# Side-chain changes in a nanobody against a bacterial thioredoxin

The target was thiol reductase thioredoxin from Burkholderiales.

Target sequence: MPSLNSDKKSWWMLCLCAEWCNVCRALRPEFESLATDWPHIRFAWVDVEDEEALVGELEIETFPTLLIGDADEVRFLGPVQPRAQVLARLLAGLTSGDGVALDDSLALAALKAVIQSRG

Starting nanobody, numbered sequentially along the chain: QVQLQESGGGLVQPGSSLRLSCAASGFIFSDDDMAWVRQAPGKGPEWVSSIEPDGIIAWYATSVKGRFSISRDNPSKTLYLQMNSLRPEDSAVYYCARMELGPLGTQRLYRGQGTQVTVSS

Predicted complex (target, then binder):
Amino acid sequence: MPSLNSDKKSWWMLCLCAEWCNVCRALRPEFESLATDWPHIRFAWVDVEDEEALVGELEIETFPTLLIGDADEVRFLGPVQPRAQVLARLLAGLTSGDGVALDDSLALAALKAVIQSRG
Amino acid sequence: QVQLQESGGGLVQPGSSLRLSCAASGFIFSDDDMAWVRQAPGKGPEWVSSIEPDGIIAWYATSVKGRFSISRDNPSKTLYLQMNSLRPEDSAVYYCARMELGPLGTQRLYRGQGTQVTVSS
Repeated sequence: MPSLNSDKKSWWMLCLCAEWCNVCRALRPEFESLATDWPHIRFAWVDVEDEEALVGELEIETFPTLLIGDADEVRFLGPVQPRAQVLARLLAGLTSGDGVALDDSLALAALKAVIQSRG
Repeated sequence: QVQLQESGGGLVQPGSSLRLSCAASGFIFSDDDMAWVRQAPGKGPEWVSSIEPDGIIAWYATSVKGRFSISRDNPSKTLYLQMNSLRPEDSAVYYCARMELGPLGTQRLYRGQGTQVTVSS
């Protein structure tokens, strides 16, 4: 994948899940494998119950849910079919498109918190 | 309308056994995965065990594997957790939980009010 603008921070793909979610547990190995195909994008697995401080007031009750963007902009927040091919197609569309940043301050705060903690 | 009522908790000594029960109503019990989740004071929720709708395949957290056994009786709409060789770190409120499958194949969890388990000498 080509590098983003030099003035922008790297993109992150967060998979928001909970340990009880068996479809999430089945997805996780493929999520981690997918990261090797996207070396310029940071992948993070976030358990929203174990890491409540990172997600803050963002309330996610349906899993898996993806949160994608950088420290300045959220590009995607939503539940997704728990299949690596779906995640890959979403990333390809976001990185090649002229999409618009989401205006979601709670999602941006959570994304920033994860980037600061894991970055 | 969905109701999950846990029972069977109590105060026991280390090494003891307890059996938790959960009576379910307000949904088609035999369609859904079911789970036990626990929460100790000052800690976040911790998944304990899950079981498939037909009761054949079950999963366990590493901390309880070999000591706890989940089961279900679909005709009576009842979920069970057999807890053996209890340890002080097993002390928590134990919640029965319904794992609802959504239209995307995502999951959402609904839990009951819980039953207190305290393991103390």

All structures and binding effects described here were computed, not measured.

## 1. Trp59Asp + Gln107Ile

With Trp59Asp + Gln107Ile, predicted binding was greatly diminished. In CDR3, the binder's Gln107 had lain against target Trp20, Cys21 and Val23 and hydrogen-bonded to the backbone of Asn22 and Val23, while Trp59 in CDR2 grazed target Asn22 and Arg25. Isoleucine's side chain cannot form those bonds, but the variant could not be placed reliably, and neither change could be blamed alone.

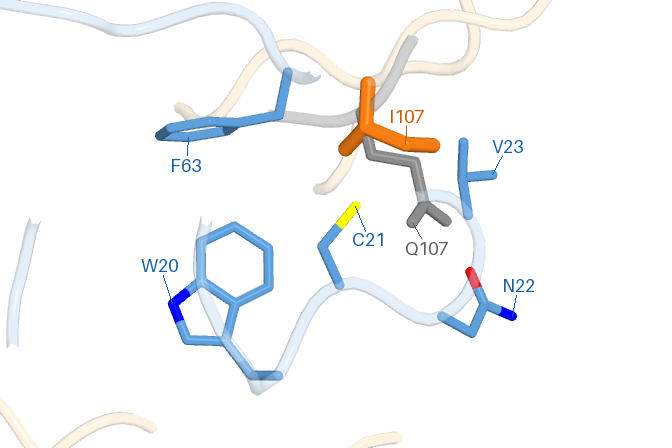
Gln107Ile, with the old side chain gray, the new one orange, and target Trp20, Cys21, Asn22, Val23 and Phe63 blue. The close-ups each come from a single predicted structure, whose polar contacts are dashed; the text counts only contacts that most of the models share.

## 2. Leu104Trp

When Leu104Trp went into the binder, predicted affinity fell sharply. This CDR3 leucine had rested on target Pro79. Tryptophan reached Gln81 as well, but binder Arg108 lost its packing and salt bridge with target Glu61, suggesting that the large ring shifted the loop.

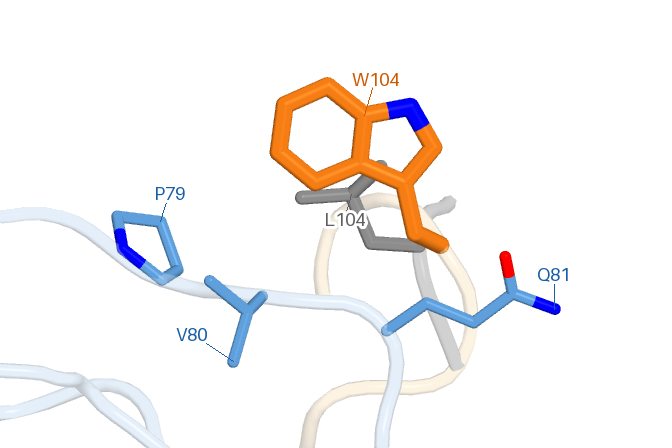
Leu104Trp beside target Pro79, Val80 and Gln81.

## 3. Thr106Pro

Under Thr106Pro, the modelled interface became much weaker. The CDR3 threonine had sat against target Thr62 and Phe63, and no dependable arrangement emerged for its replacement. Proline removes a hydroxyl and restricts the backbone, either of which might have spoiled the fit.

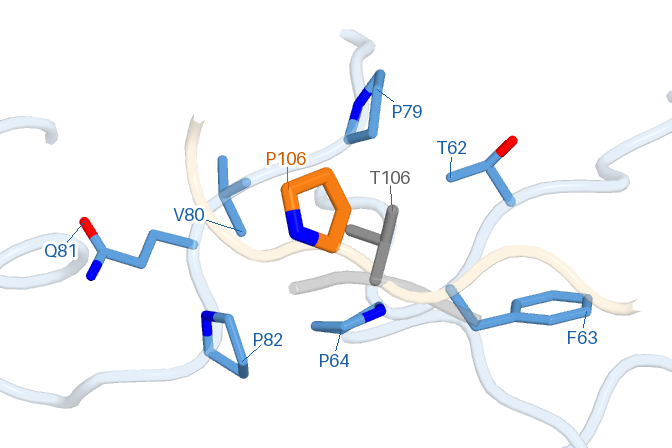
Thr106Pro with target Thr62 to Pro64 and Pro79 to Pro82.

## 4. Thr106Tyr

The prediction for Thr106Tyr placed it far below the working design, still the starting sequence. Its binding geometry was uncertain. Tyrosine carries its hydroxyl on a long ring, which may not have fitted beside target Thr62 and Phe63.

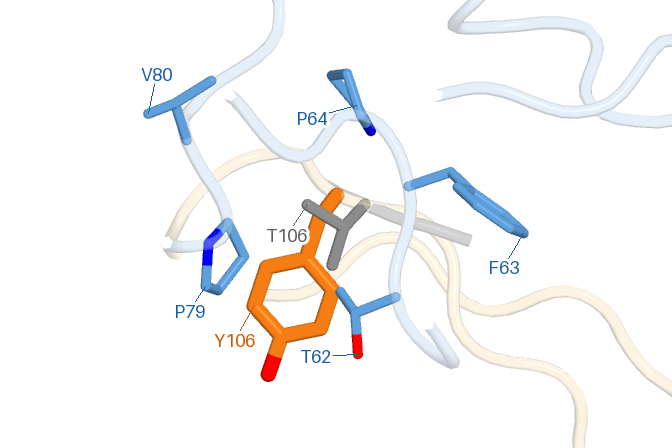
Thr106Tyr near target Thr62, Phe63, Pro64, Pro79 and Val80.

## 5. Leu104Tyr + Gln107Tyr

The Leu104Tyr + Gln107Tyr variant showed much poorer predicted binding and had no trustworthy placement. Rings replaced both the leucine on target Pro79 and the glutamine bonded to target Asn22 and Val23. Crowding or lost hydrogen bonds were plausible causes, though this pair could not separate them.

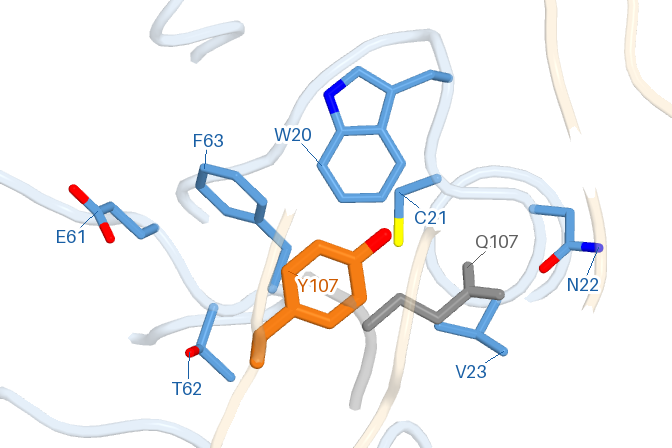
Gln107Tyr, laid onto the earlier design's pose, near target Trp20 to Val23 and Glu61 to Phe63.

## 6. Leu104His

Putting Leu104His into the binder lowered expected affinity steeply and left the complex poorly defined. Histidine is more polar and less pliable than leucine, so it probably made a worse partner for the nonpolar ring of target Pro79.

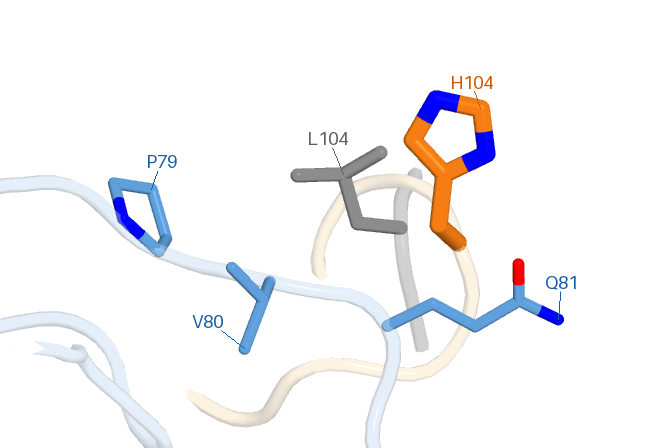
Leu104His beside target Pro79, Val80 and Gln81.

## 7. Gly102Thr

Under Gly102Thr, the computed interface became stronger, and the change entered the working design. The CDR3 glycine had made no lasting contact, and threonine only brushed target Thr62. Elsewhere, binder Leu104 gained contact with target Val80, while binder Arg108 stopped packing against target Glu61. Replacing a flexible glycine may have steadied the loop.

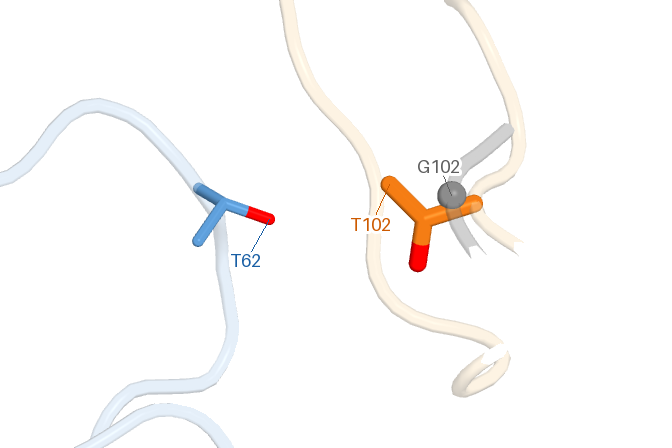
Gly102Thr next to target Thr62.

## 8. Leu109Met

The prediction for Leu109Met put it about level with the working design, and it was not kept. Both side chains lay against target Trp20, although binder Gln107 lost its contact with that residue. Either hydrophobic chain apparently suited this CDR3 position.

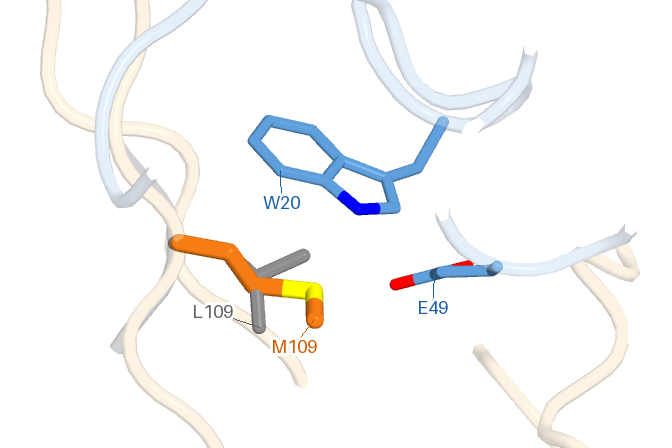
Leu109Met with target Trp20 and Glu49.

## 9. Ser50Phe

With Ser50Phe, modelled binding was severely reduced. The small CDR2 serine had just reached target Trp20. A phenyl ring may have needed more room than was available, but no reliable structure emerged to confirm that.

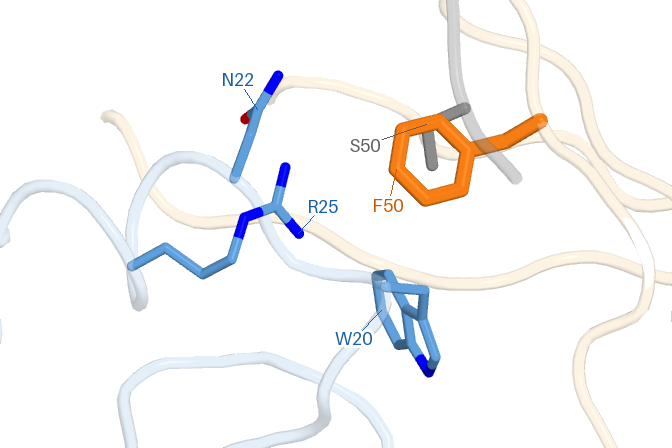
Ser50Phe near target Trp20, Asn22 and Arg25.

## 10. Arg108Val

When Arg108Val was introduced, predicted affinity dropped a long way, and the binder's placement became uncertain. By now this CDR3 arginine only skimmed target Trp20, Glu61 and Thr62, so direct contacts explained little. Its positive charge near Glu61 may have mattered, or branched valine may have distorted the loop.

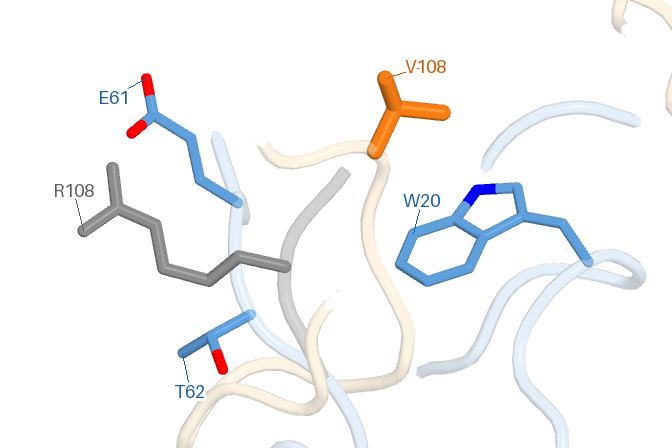
Arg108Val, laid onto the earlier design's pose, with target Trp20, Glu61 and Thr62.

## 11. Pro53Lys + Arg108Lys

Under Pro53Lys + Arg108Lys, the predicted interface grew stronger, and both changes were carried forward. Binder Lys108 kept the positive charge and settled against target Thr62, while the binder's framework Trp47 gained contact with target Arg25. Position 53 in CDR2 had no stable target contact before or after, but could have acted indirectly, so the credit belonged to the pair.

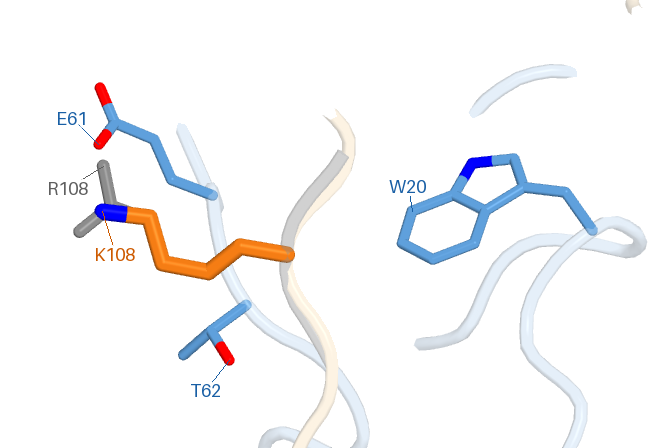
Arg108Lys with target Trp20, Glu61 and Thr62.

## 12. Leu101Phe

Modelling placed Leu101Phe roughly even with the working design, which retained leucine. Both residues made only glancing contact with target Val23, so the ring seemed to add little at this CDR3 position.

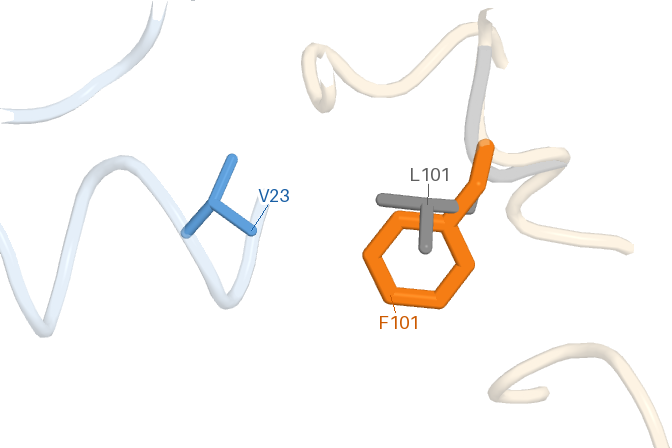
Leu101Phe beside target Val23.

## 13. Gln107Val

In the Gln107Val variant, predicted binding was greatly weakened. Valine touched target Cys21 and Val23 and kept the main-chain bond to Phe63, but lacked the amide that had bonded to Asn22 and Val23. Binder Asp33 also lost its hydrogen bond to target Asn22, and binder Trp47 came away from target Glu19 and Arg25. New backbone bonds from binder Gly44 and Leu109 to target Glu52 and Glu61, respectively, evidently did not compensate.

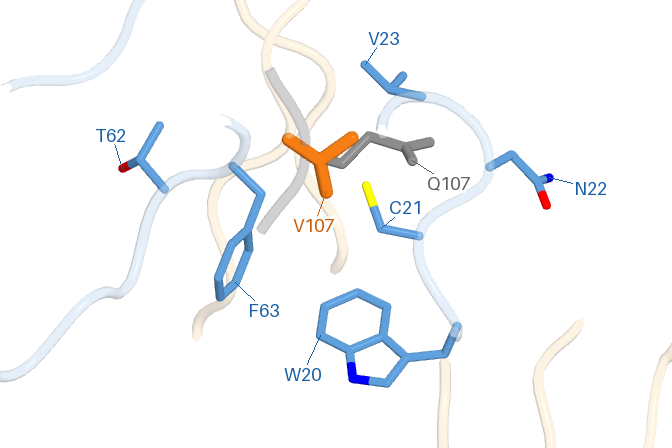
Gln107Val among target Trp20 to Val23, Thr62 and Phe63.

## 14. Gln107Tyr

When Gln107Tyr went in alone, computed affinity fell heavily. Tyrosine lay against target Trp20, Cys21 and Val23 and preserved the Phe63 backbone bond, but glutamine's other hydrogen bonds vanished. So did those from binder Asp33 to target Asn22 and binder Thr106 to target Thr62. Aromatic packing appeared to be a poor substitute for this polar network.

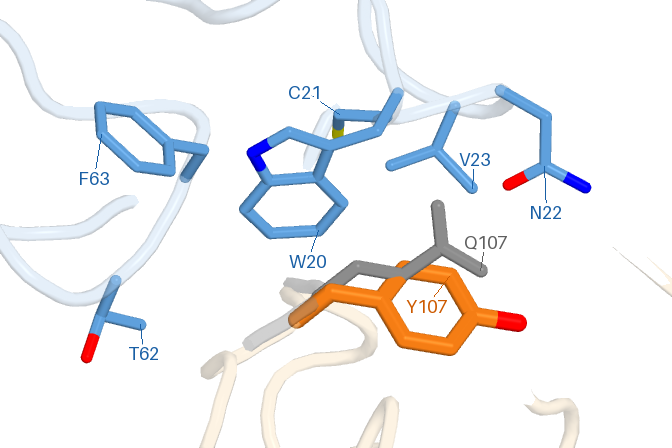
Gln107Tyr among target Trp20 to Val23, Thr62 and Phe63.

## 15. Met99Leu

Under Met99Leu, the modelled interface strengthened, and the working design took up the change. The CDR3 methionine had contacted target Trp20 and Asn22. Leucine kept only Trp20, and binder Gln107 lost its own packing there. These contacts did not explain the gain, though a less flexible side chain may have been easier to hold in place.

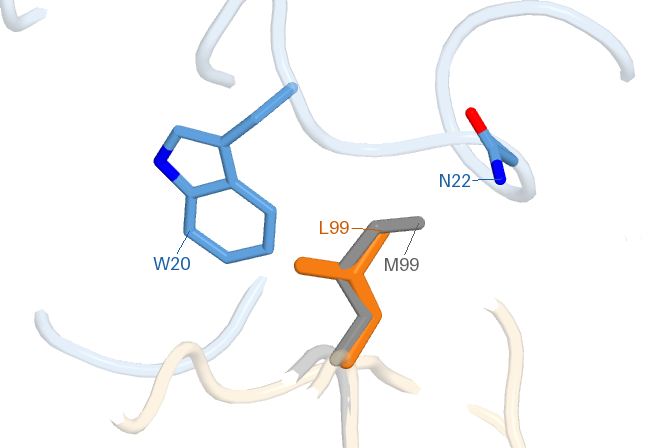
Met99Leu beside target Trp20 and Asn22.

## 16. Gln107Leu

The prediction for Gln107Leu left it far below the working design. Leucine met target Trp20 and Cys21 but, of glutamine's hydrogen bonds, kept only the one to target Phe63. The surrounding gains and losses matched those with valine. Since leucine is close to glutamine in size, the missing amide was the likely cause.

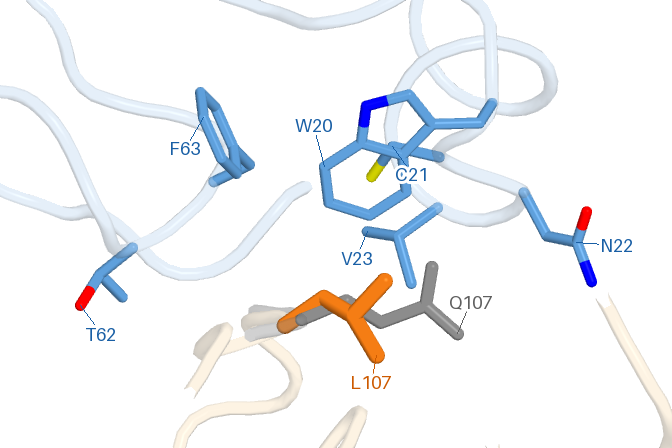
Gln107Leu among target Trp20 to Val23, Thr62 and Phe63.

## The final design

The best design combined Pro53Lys + Met99Leu + Gly102Thr + Arg108Lys. It was predicted to bind far better than the start, with a confidently modelled interface.

Final sequence: QVQLQESGGGLVQPGSSLRLSCAASGFIFSDDDMAWVRQAPGKGPEWVSSIEKDGIIAWYATSVKGRFSISRDNPSKTLYLQMNSLRPEDSAVYYCARLELTPLGTQKLYRGQGTQVTVSS

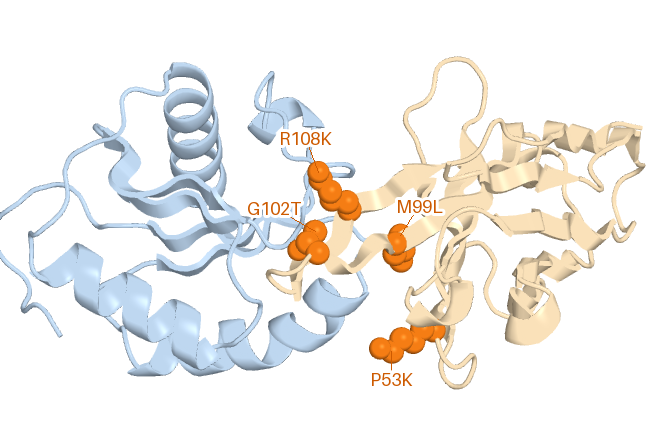
The final complex, with the target pale blue, the binder pale orange, and side chains that differ from the start as orange spheres.

## What this target wants from a binder

The predictions favored an interface built around CDR3, with binder Gln107 bridging two target loops. Its amide bonded to the backbone of Asn22 and Val23, and its main chain to Thr62 and Phe63. Nearby, they favored a small, polar Thr106 against target Thr62 to Pro64, and an aliphatic Leu104 on target Pro79 to Gln81.

Target Trp20 was best served by hydrophobic partners: binder Trp47, Leu99, and leucine or methionine at 109. Binder Asp33 and Trp59 added contacts at target Asn22, though neither was tested alone. The models also preferred threonine over glycine at binder position 102 and a long, positive side chain at 108, where lysine was only tried alongside Lys53.

The binder changes to avoid, by these predictions, were hydrophobic or aromatic replacements for Gln107, aromatic rings at 50, 104 or 106, proline at 106, and valine at 108.